The target is Lrp from Pseudomonadota.

Target sequence: MTHIKPLDRTDIRILEHLQREGRCSIVELAEAISLSPSPCLARTRRLEQSGIISGYAARVTLNKLGNNLVVFSEITLNSHYPSDFIKFESGACKYREIVECYNISGGYDYLLKIIAPNLHRFQDLMDRLLDDEIGIAKFASRVVLRQPWQWREEPLSEIATGQASWS

Starting minibinder: SGGVVFVMEDGVVYLEVDPDAPDALIAAQMLLEFLEESARDGWNTPRTRRLIAQAREIIRELQ

All structures and binding outcomes here are computed, not measured.

## Mutant 1: Leu51→Thr

Leu51, in the binder's second helix, only grazes Lrp Gln123. Should threonine be adopted, Lrp is predicted to be held more weakly, so the starting design remains the reference. The mutant cannot be placed reliably, and so marginal a contact hardly explains the loss.

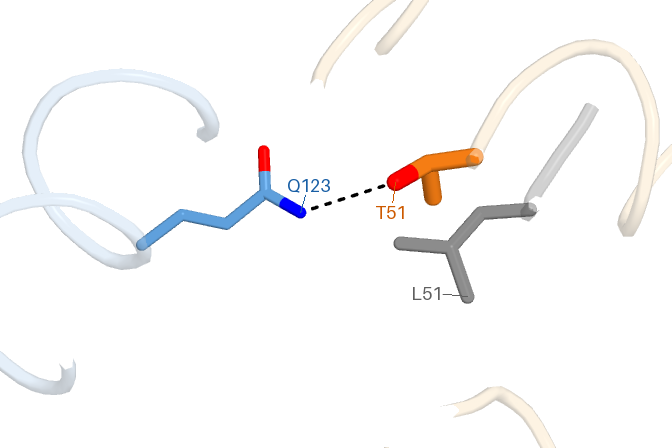
Leu51→Thr near Lrp Gln123, with the old side chain gray, the new one orange and target residues blue. Throughout, dashed lines are the polar contacts of just the one model drawn; the text goes by what most predictions agree on, which may be fewer bonds.

## Mutant 2: Phe6→His and Asp10→Thr

Phe6, in the binder's first strand, rests on Lrp Leu119 and pairs backbones with Lrp Ser141; loop residue Asp10 brushes Lrp Ala137. As a variant of the reference, this is a far weaker predicted binder and is dropped. No dependable complex emerges. Polar histidine may suit the greasy site poorly, but neither replacement is tested alone.

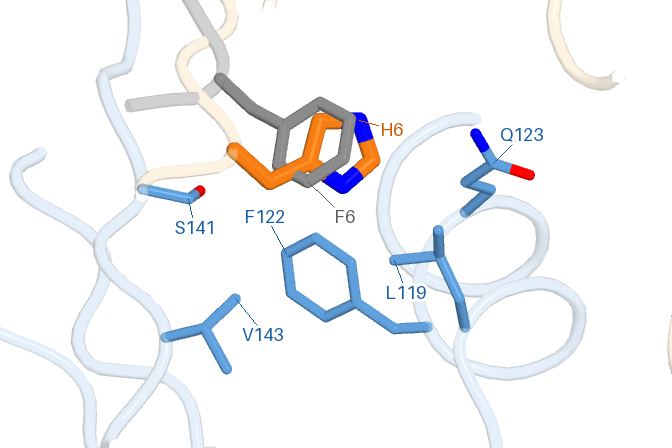
Phe6→His among Lrp Leu119, Phe122, Ser141 and Val143.

## Mutant 3: Phe34→Leu

Phe34, in the binder's first helix, lies against Lrp Leu69 and Leu119. The leucine variant is expected to bind more tightly and becomes the reference. It keeps both partners, so a smaller aliphatic side chain probably fits them more comfortably than a rigid ring.

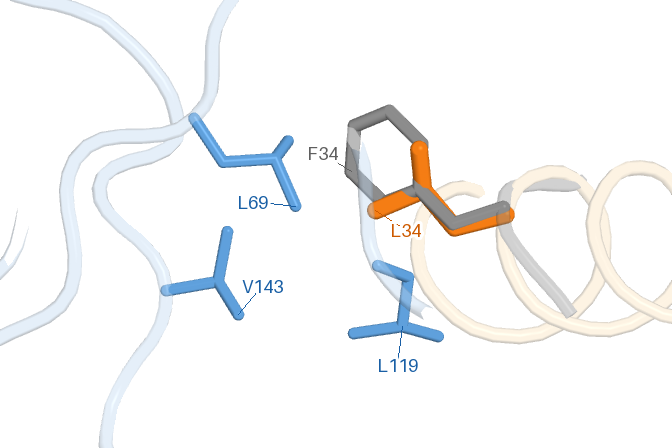
Phe34→Leu beside Lrp Leu69, Leu119 and Val143.

## Mutant 4: Phe6→Met

Binder Phe6 now touches Lrp Leu119 and Val143. If methionine goes in, the reference is predicted to be outperformed, so the replacement is kept. Met6 retains the backbone hydrogen bond and meets Lrp Leu119 and Gln123, while binder Val7 gains Lrp Lys138 and binder Met8 trades that lysine for Lrp Met126. A flexible side chain may let the strand settle better.

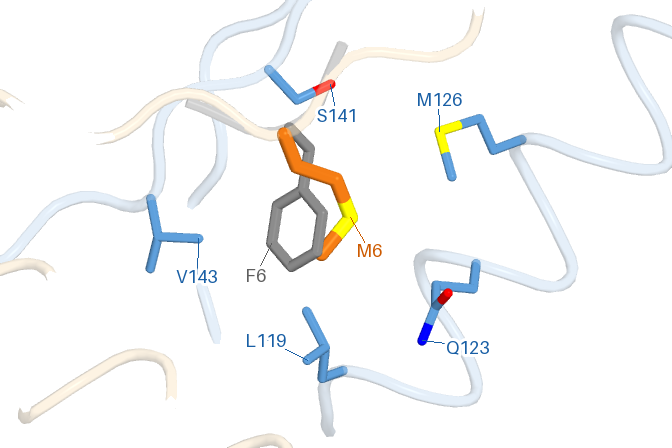
Phe6→Met with Lrp Leu119, Gln123, Met126 and Ser141.

## Mutant 5: Ala27→Arg

Ala27, in the binder's first helix, sits against Lrp Leu145. Should arginine be adopted, the modelled hold on Lrp becomes far weaker, so alanine stays. Arg27 still reaches that leucine, but binder Met6 loses Lrp Gln123. The contacts change little for such a drop; bulk and charge may be unwelcome at this hydrophobic spot.

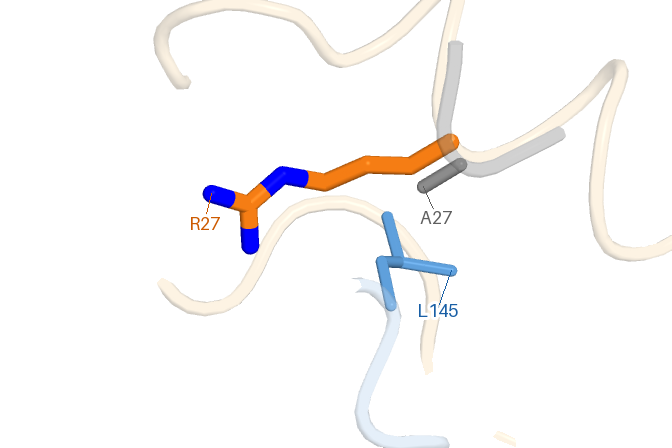
Ala27→Arg next to Lrp Leu145.

## Mutant 6: Asp10→Ala and Trp43→Asn

Both sit in binder loops, Asp10 skimming Lrp Ala137 and Trp43 leaning on Lrp His120. This variant is predicted to be about as effective as the reference and is not kept. Asn43 preserves the histidine contact, and both it and binder Ser38 gain hydrogen bonds to Lrp Gln123, perhaps offsetting the missing ring.

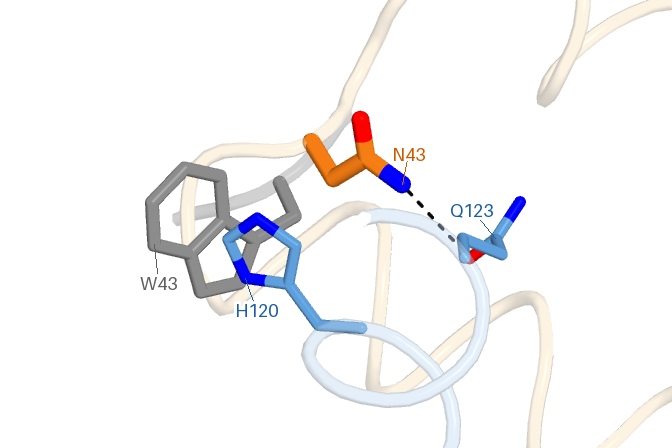
Trp43→Asn beside Lrp His120 and Gln123.

## Mutant 7: Ser38→Leu and Arg47→Tyr

Binder Ser38, in the first helix, lightly touches Lrp Leu119 and His120, while Arg47, in the second, forms a salt bridge with Lrp Asp127. The variant is expected to bind far less tightly and is discarded. Its placement is uncertain. Tyrosine cannot keep the salt bridge and leucine may crowd the interface, but their effects cannot be separated.

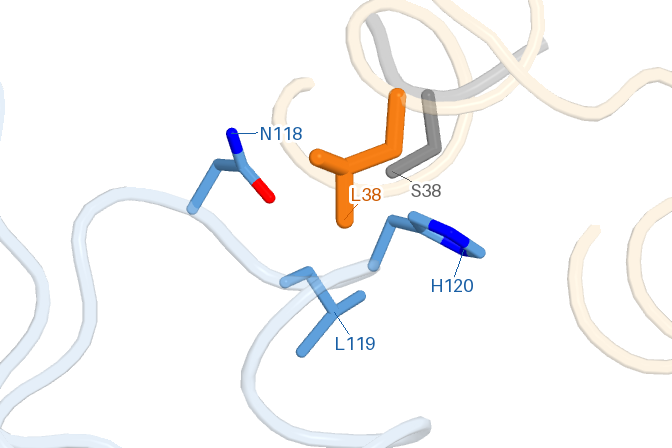
Ser38→Leu, overlaid on the reference's pose, near Lrp Asn118, Leu119 and His120.

## Mutant 8: Leu31→Trp

Leu31, in the binder's first helix, scarcely reaches Lrp Leu119 and Val143. If tryptophan goes in, predicted binding surpasses the reference, and the replacement is carried forward. Trp31 lies against Lrp Arg142 and Val143, and binder Ile26 gains Lrp Leu145, although binder Met6 loses Lrp Leu119 and Gln123. The large ring probably fills space that leucine leaves empty.

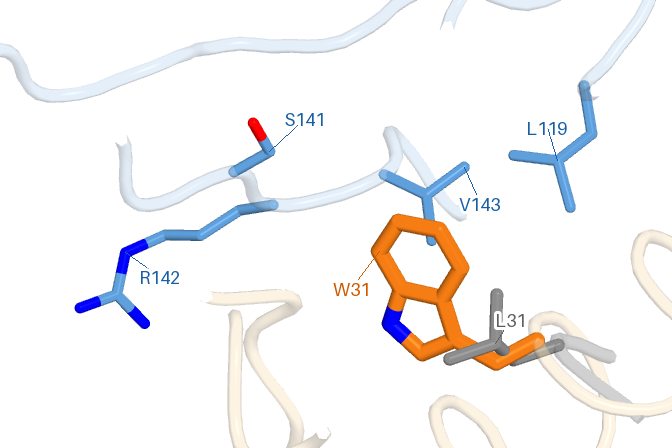
Leu31→Trp among Lrp Leu119, Arg142 and Val143.

## Mutant 9: Val13→Trp

Val13, in the binder's second strand, has no lasting contact with Lrp. Should tryptophan be adopted, Lrp is predicted to be held more tightly, making this the reference. Trp13 spans Lrp Gln123, Met126 and Phe139, apparently bridging a gap too wide for valine and burying more hydrophobic surface.

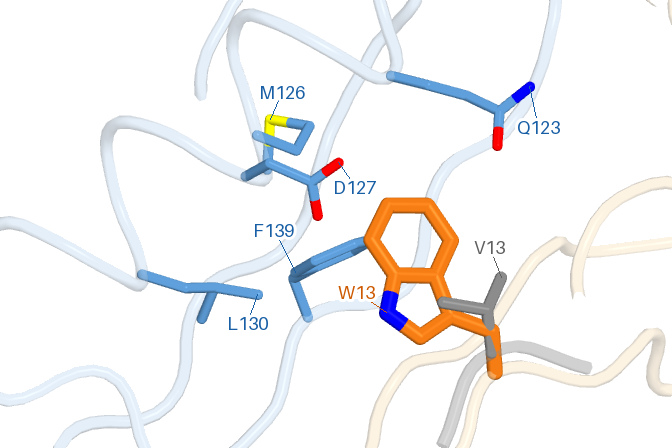
Val13→Trp facing Lrp Gln123, Met126 and Phe139.

## Mutant 10: Leu35→Pro

Leu35, in the binder's first helix, presses on Lrp Leu119. The proline variant is a far weaker binder in the prediction and is rejected. Pro35 makes no consistent contact, and binder Leu34 loses Lrp Leu69. Proline lacks the amide hydrogen that helices depend on, so it probably distorts this segment as well.

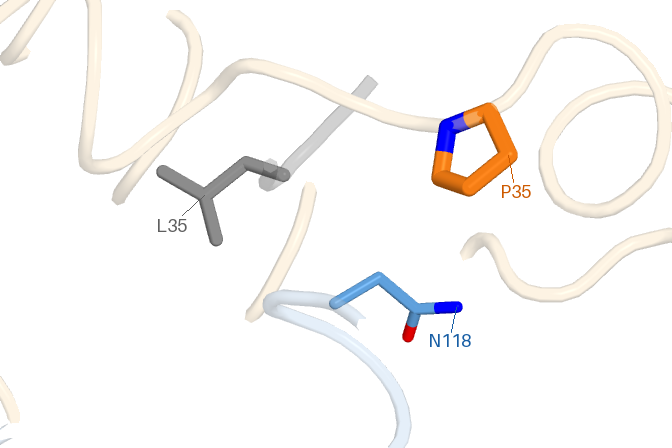
Leu35→Pro near Lrp Asn118, with the old binder overlaid on the new pose.

## Mutant 11: Met6→Leu and Asp10→Asn

Binder Met6 now contributes mainly its backbone bond to Lrp Ser141, and binder Asp10 just reaches Lrp Ala137. The variant is expected to bind about as well as the reference, which stays. Both contacts persist, though binder Val7 loses Lrp Ala140 and binder Trp31 loses Lrp Arg142. The intact backbone pairing may explain the tolerance.

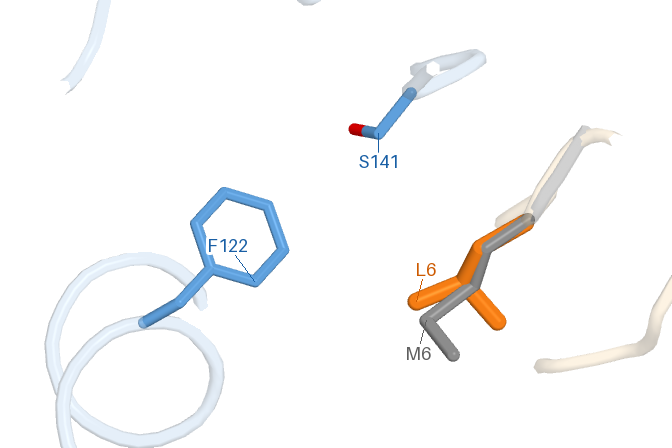
Met6→Leu beside Lrp Phe122 and Ser141.

## Mutant 12: Val5→Ala and Ile26→Glu

Binder Val5, in the first strand, contacts Lrp Ala140, Ser141 and Arg142; binder Ile26, in the first helix, meets Lrp Leu145. If both replacements go ahead, the reference is predicted to be outperformed, so both are kept. Ala5 retains only the arginine contact, and Glu26 still meets the leucine. These contacts don't explain the gain, and neither replacement can be credited alone.

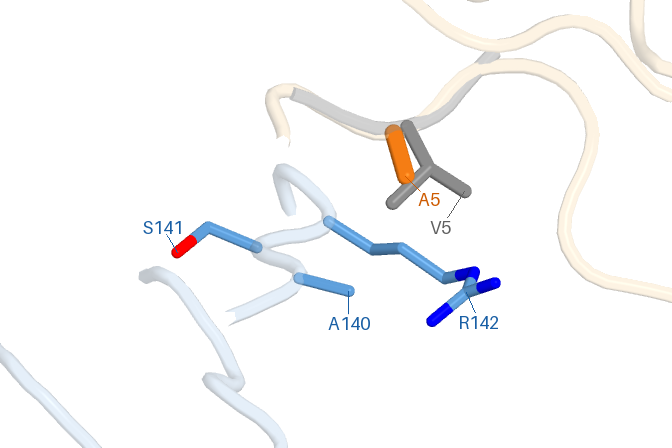
Val5→Ala alongside Lrp Ala140, Ser141 and Arg142.

## Mutant 13: Val7→Thr

Val7, in the binder's first strand, touches Lrp Lys138 and Ala140. Should threonine be adopted, the computed hold on Lrp is about equally tight, and valine stays. Thr7 keeps the lysine while binder Ala5 picks up the alanine. Threonine's valine-like shape probably makes the exchange easy.

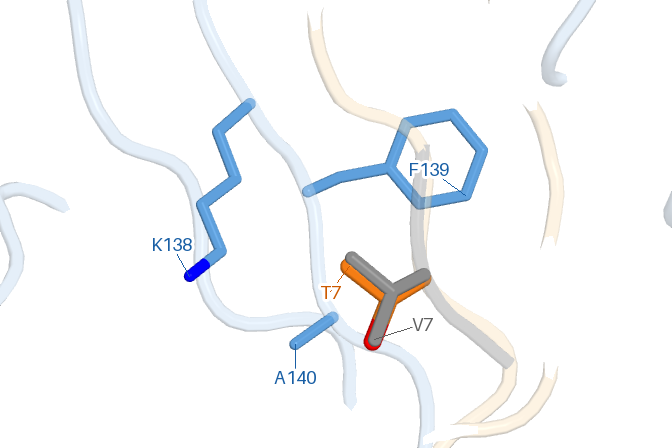
Val7→Thr with Lrp Lys138, Phe139 and Ala140.

## Mutant 14: Trp31→Tyr

Binder Trp31 now covers Lrp Leu119, Arg142 and Val143. As a variant of the reference, the tyrosine mutant is a weaker predicted binder and is set aside. Tyr31 hydrogen-bonds to the backbone of Lrp Ser141 and Val143 but packs against only the valine. The new bonds apparently fail to repay the loss of tryptophan's broad surface.

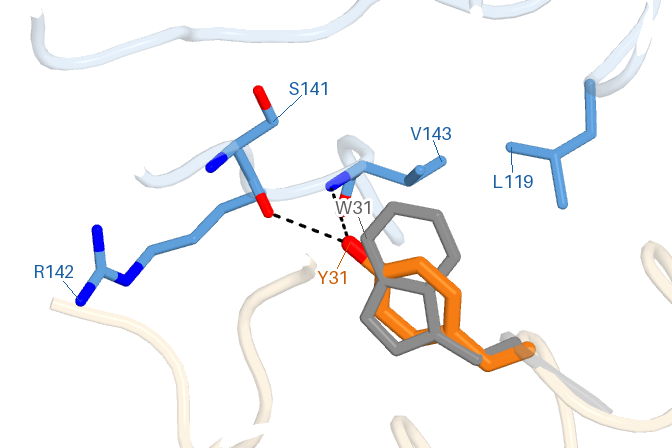
Trp31→Tyr among Lrp Leu119, Ser141, Arg142 and Val143.

## Mutant 15: Met6→Leu

Binder Met6, still paired with Lrp Ser141, is now replaced alone. The leucine variant is expected to bind about as well as the reference, so methionine remains. The backbone bond survives, and binder Trp13 gains Lrp Asp127. Either nonaromatic hydrophobic side chain seems adequate here.

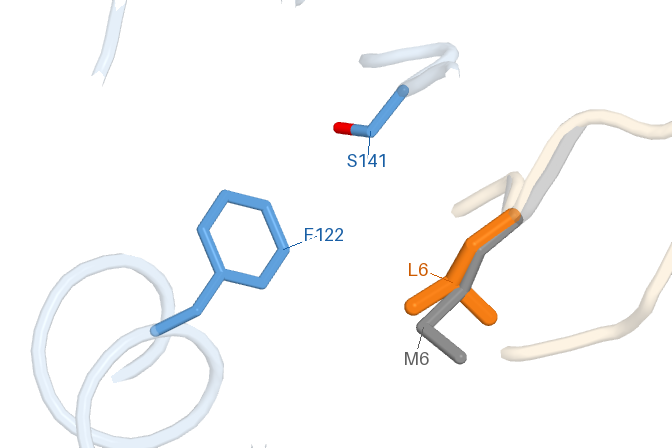
Met6→Leu near Lrp Phe122 and Ser141.

## Mutant 16: Met8→His

Met8, in the binder's first strand, rests on Lrp Leu130 and Phe139 and pairs backbones with the latter. If histidine goes in, the reference is roughly matched in predicted binding and stays unchanged. His8 keeps those contacts, though binder Arg47 loses a hydrogen bond to Lrp Gln123. Backbone pairing may matter more here than side-chain identity.

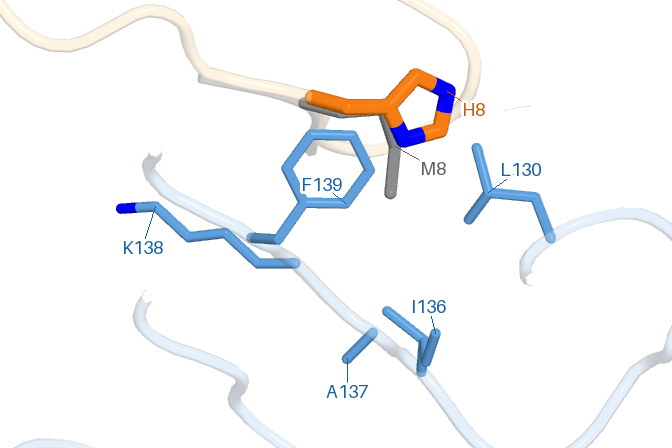
Met8→His beside Lrp Leu130, Lys138 and Phe139.

## The final design and what Lrp wants

Mutant 12 is the best overall, with a confidently modelled interface and far better predicted binding than the start. It carries Val5→Ala, Phe6→Met, Val13→Trp, Ile26→Glu, Leu31→Trp and Phe34→Leu.

Final sequence: SGGVAMVMEDGVWYLEVDPDAPDALEAAQMWLELLEESARDGWNTPRTRRLIAQAREIIRELQ

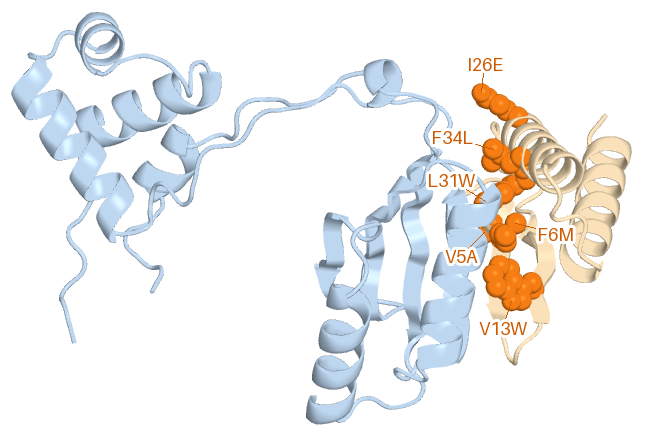
The final complex, with Lrp pale blue, the binder pale orange and side chains that differ from the start as orange spheres.

The predictions favor a binder strand whose positions 6 and 8 pair backbones with Lrp Ser141 and Phe139. Methionine or leucine suits position 6, valine or threonine position 7, and methionine or histidine position 8.

Around that strand, they favor hydrophobic side chains sized to the space. Tryptophan at binder position 13 reaches Lrp Met126 and Phe139, tryptophan at 31 covers Lrp Leu119, Arg142 and Val143, and leucines at binder positions 34 and 35 share Lrp Leu119. The best design also keeps Trp43 on Lrp His120, though that ring appears replaceable, and Arg47 paired with Lrp Asp127, a salt bridge never tested alone.

On the binder, the predictions argue against proline at 35, arginine at 27, threonine at 51, tyrosine in place of Trp31, and phenylalanine at 6 or 34. They also disfavor Phe6→His combined with Asp10→Thr, and Ser38→Leu combined with Arg47→Tyr.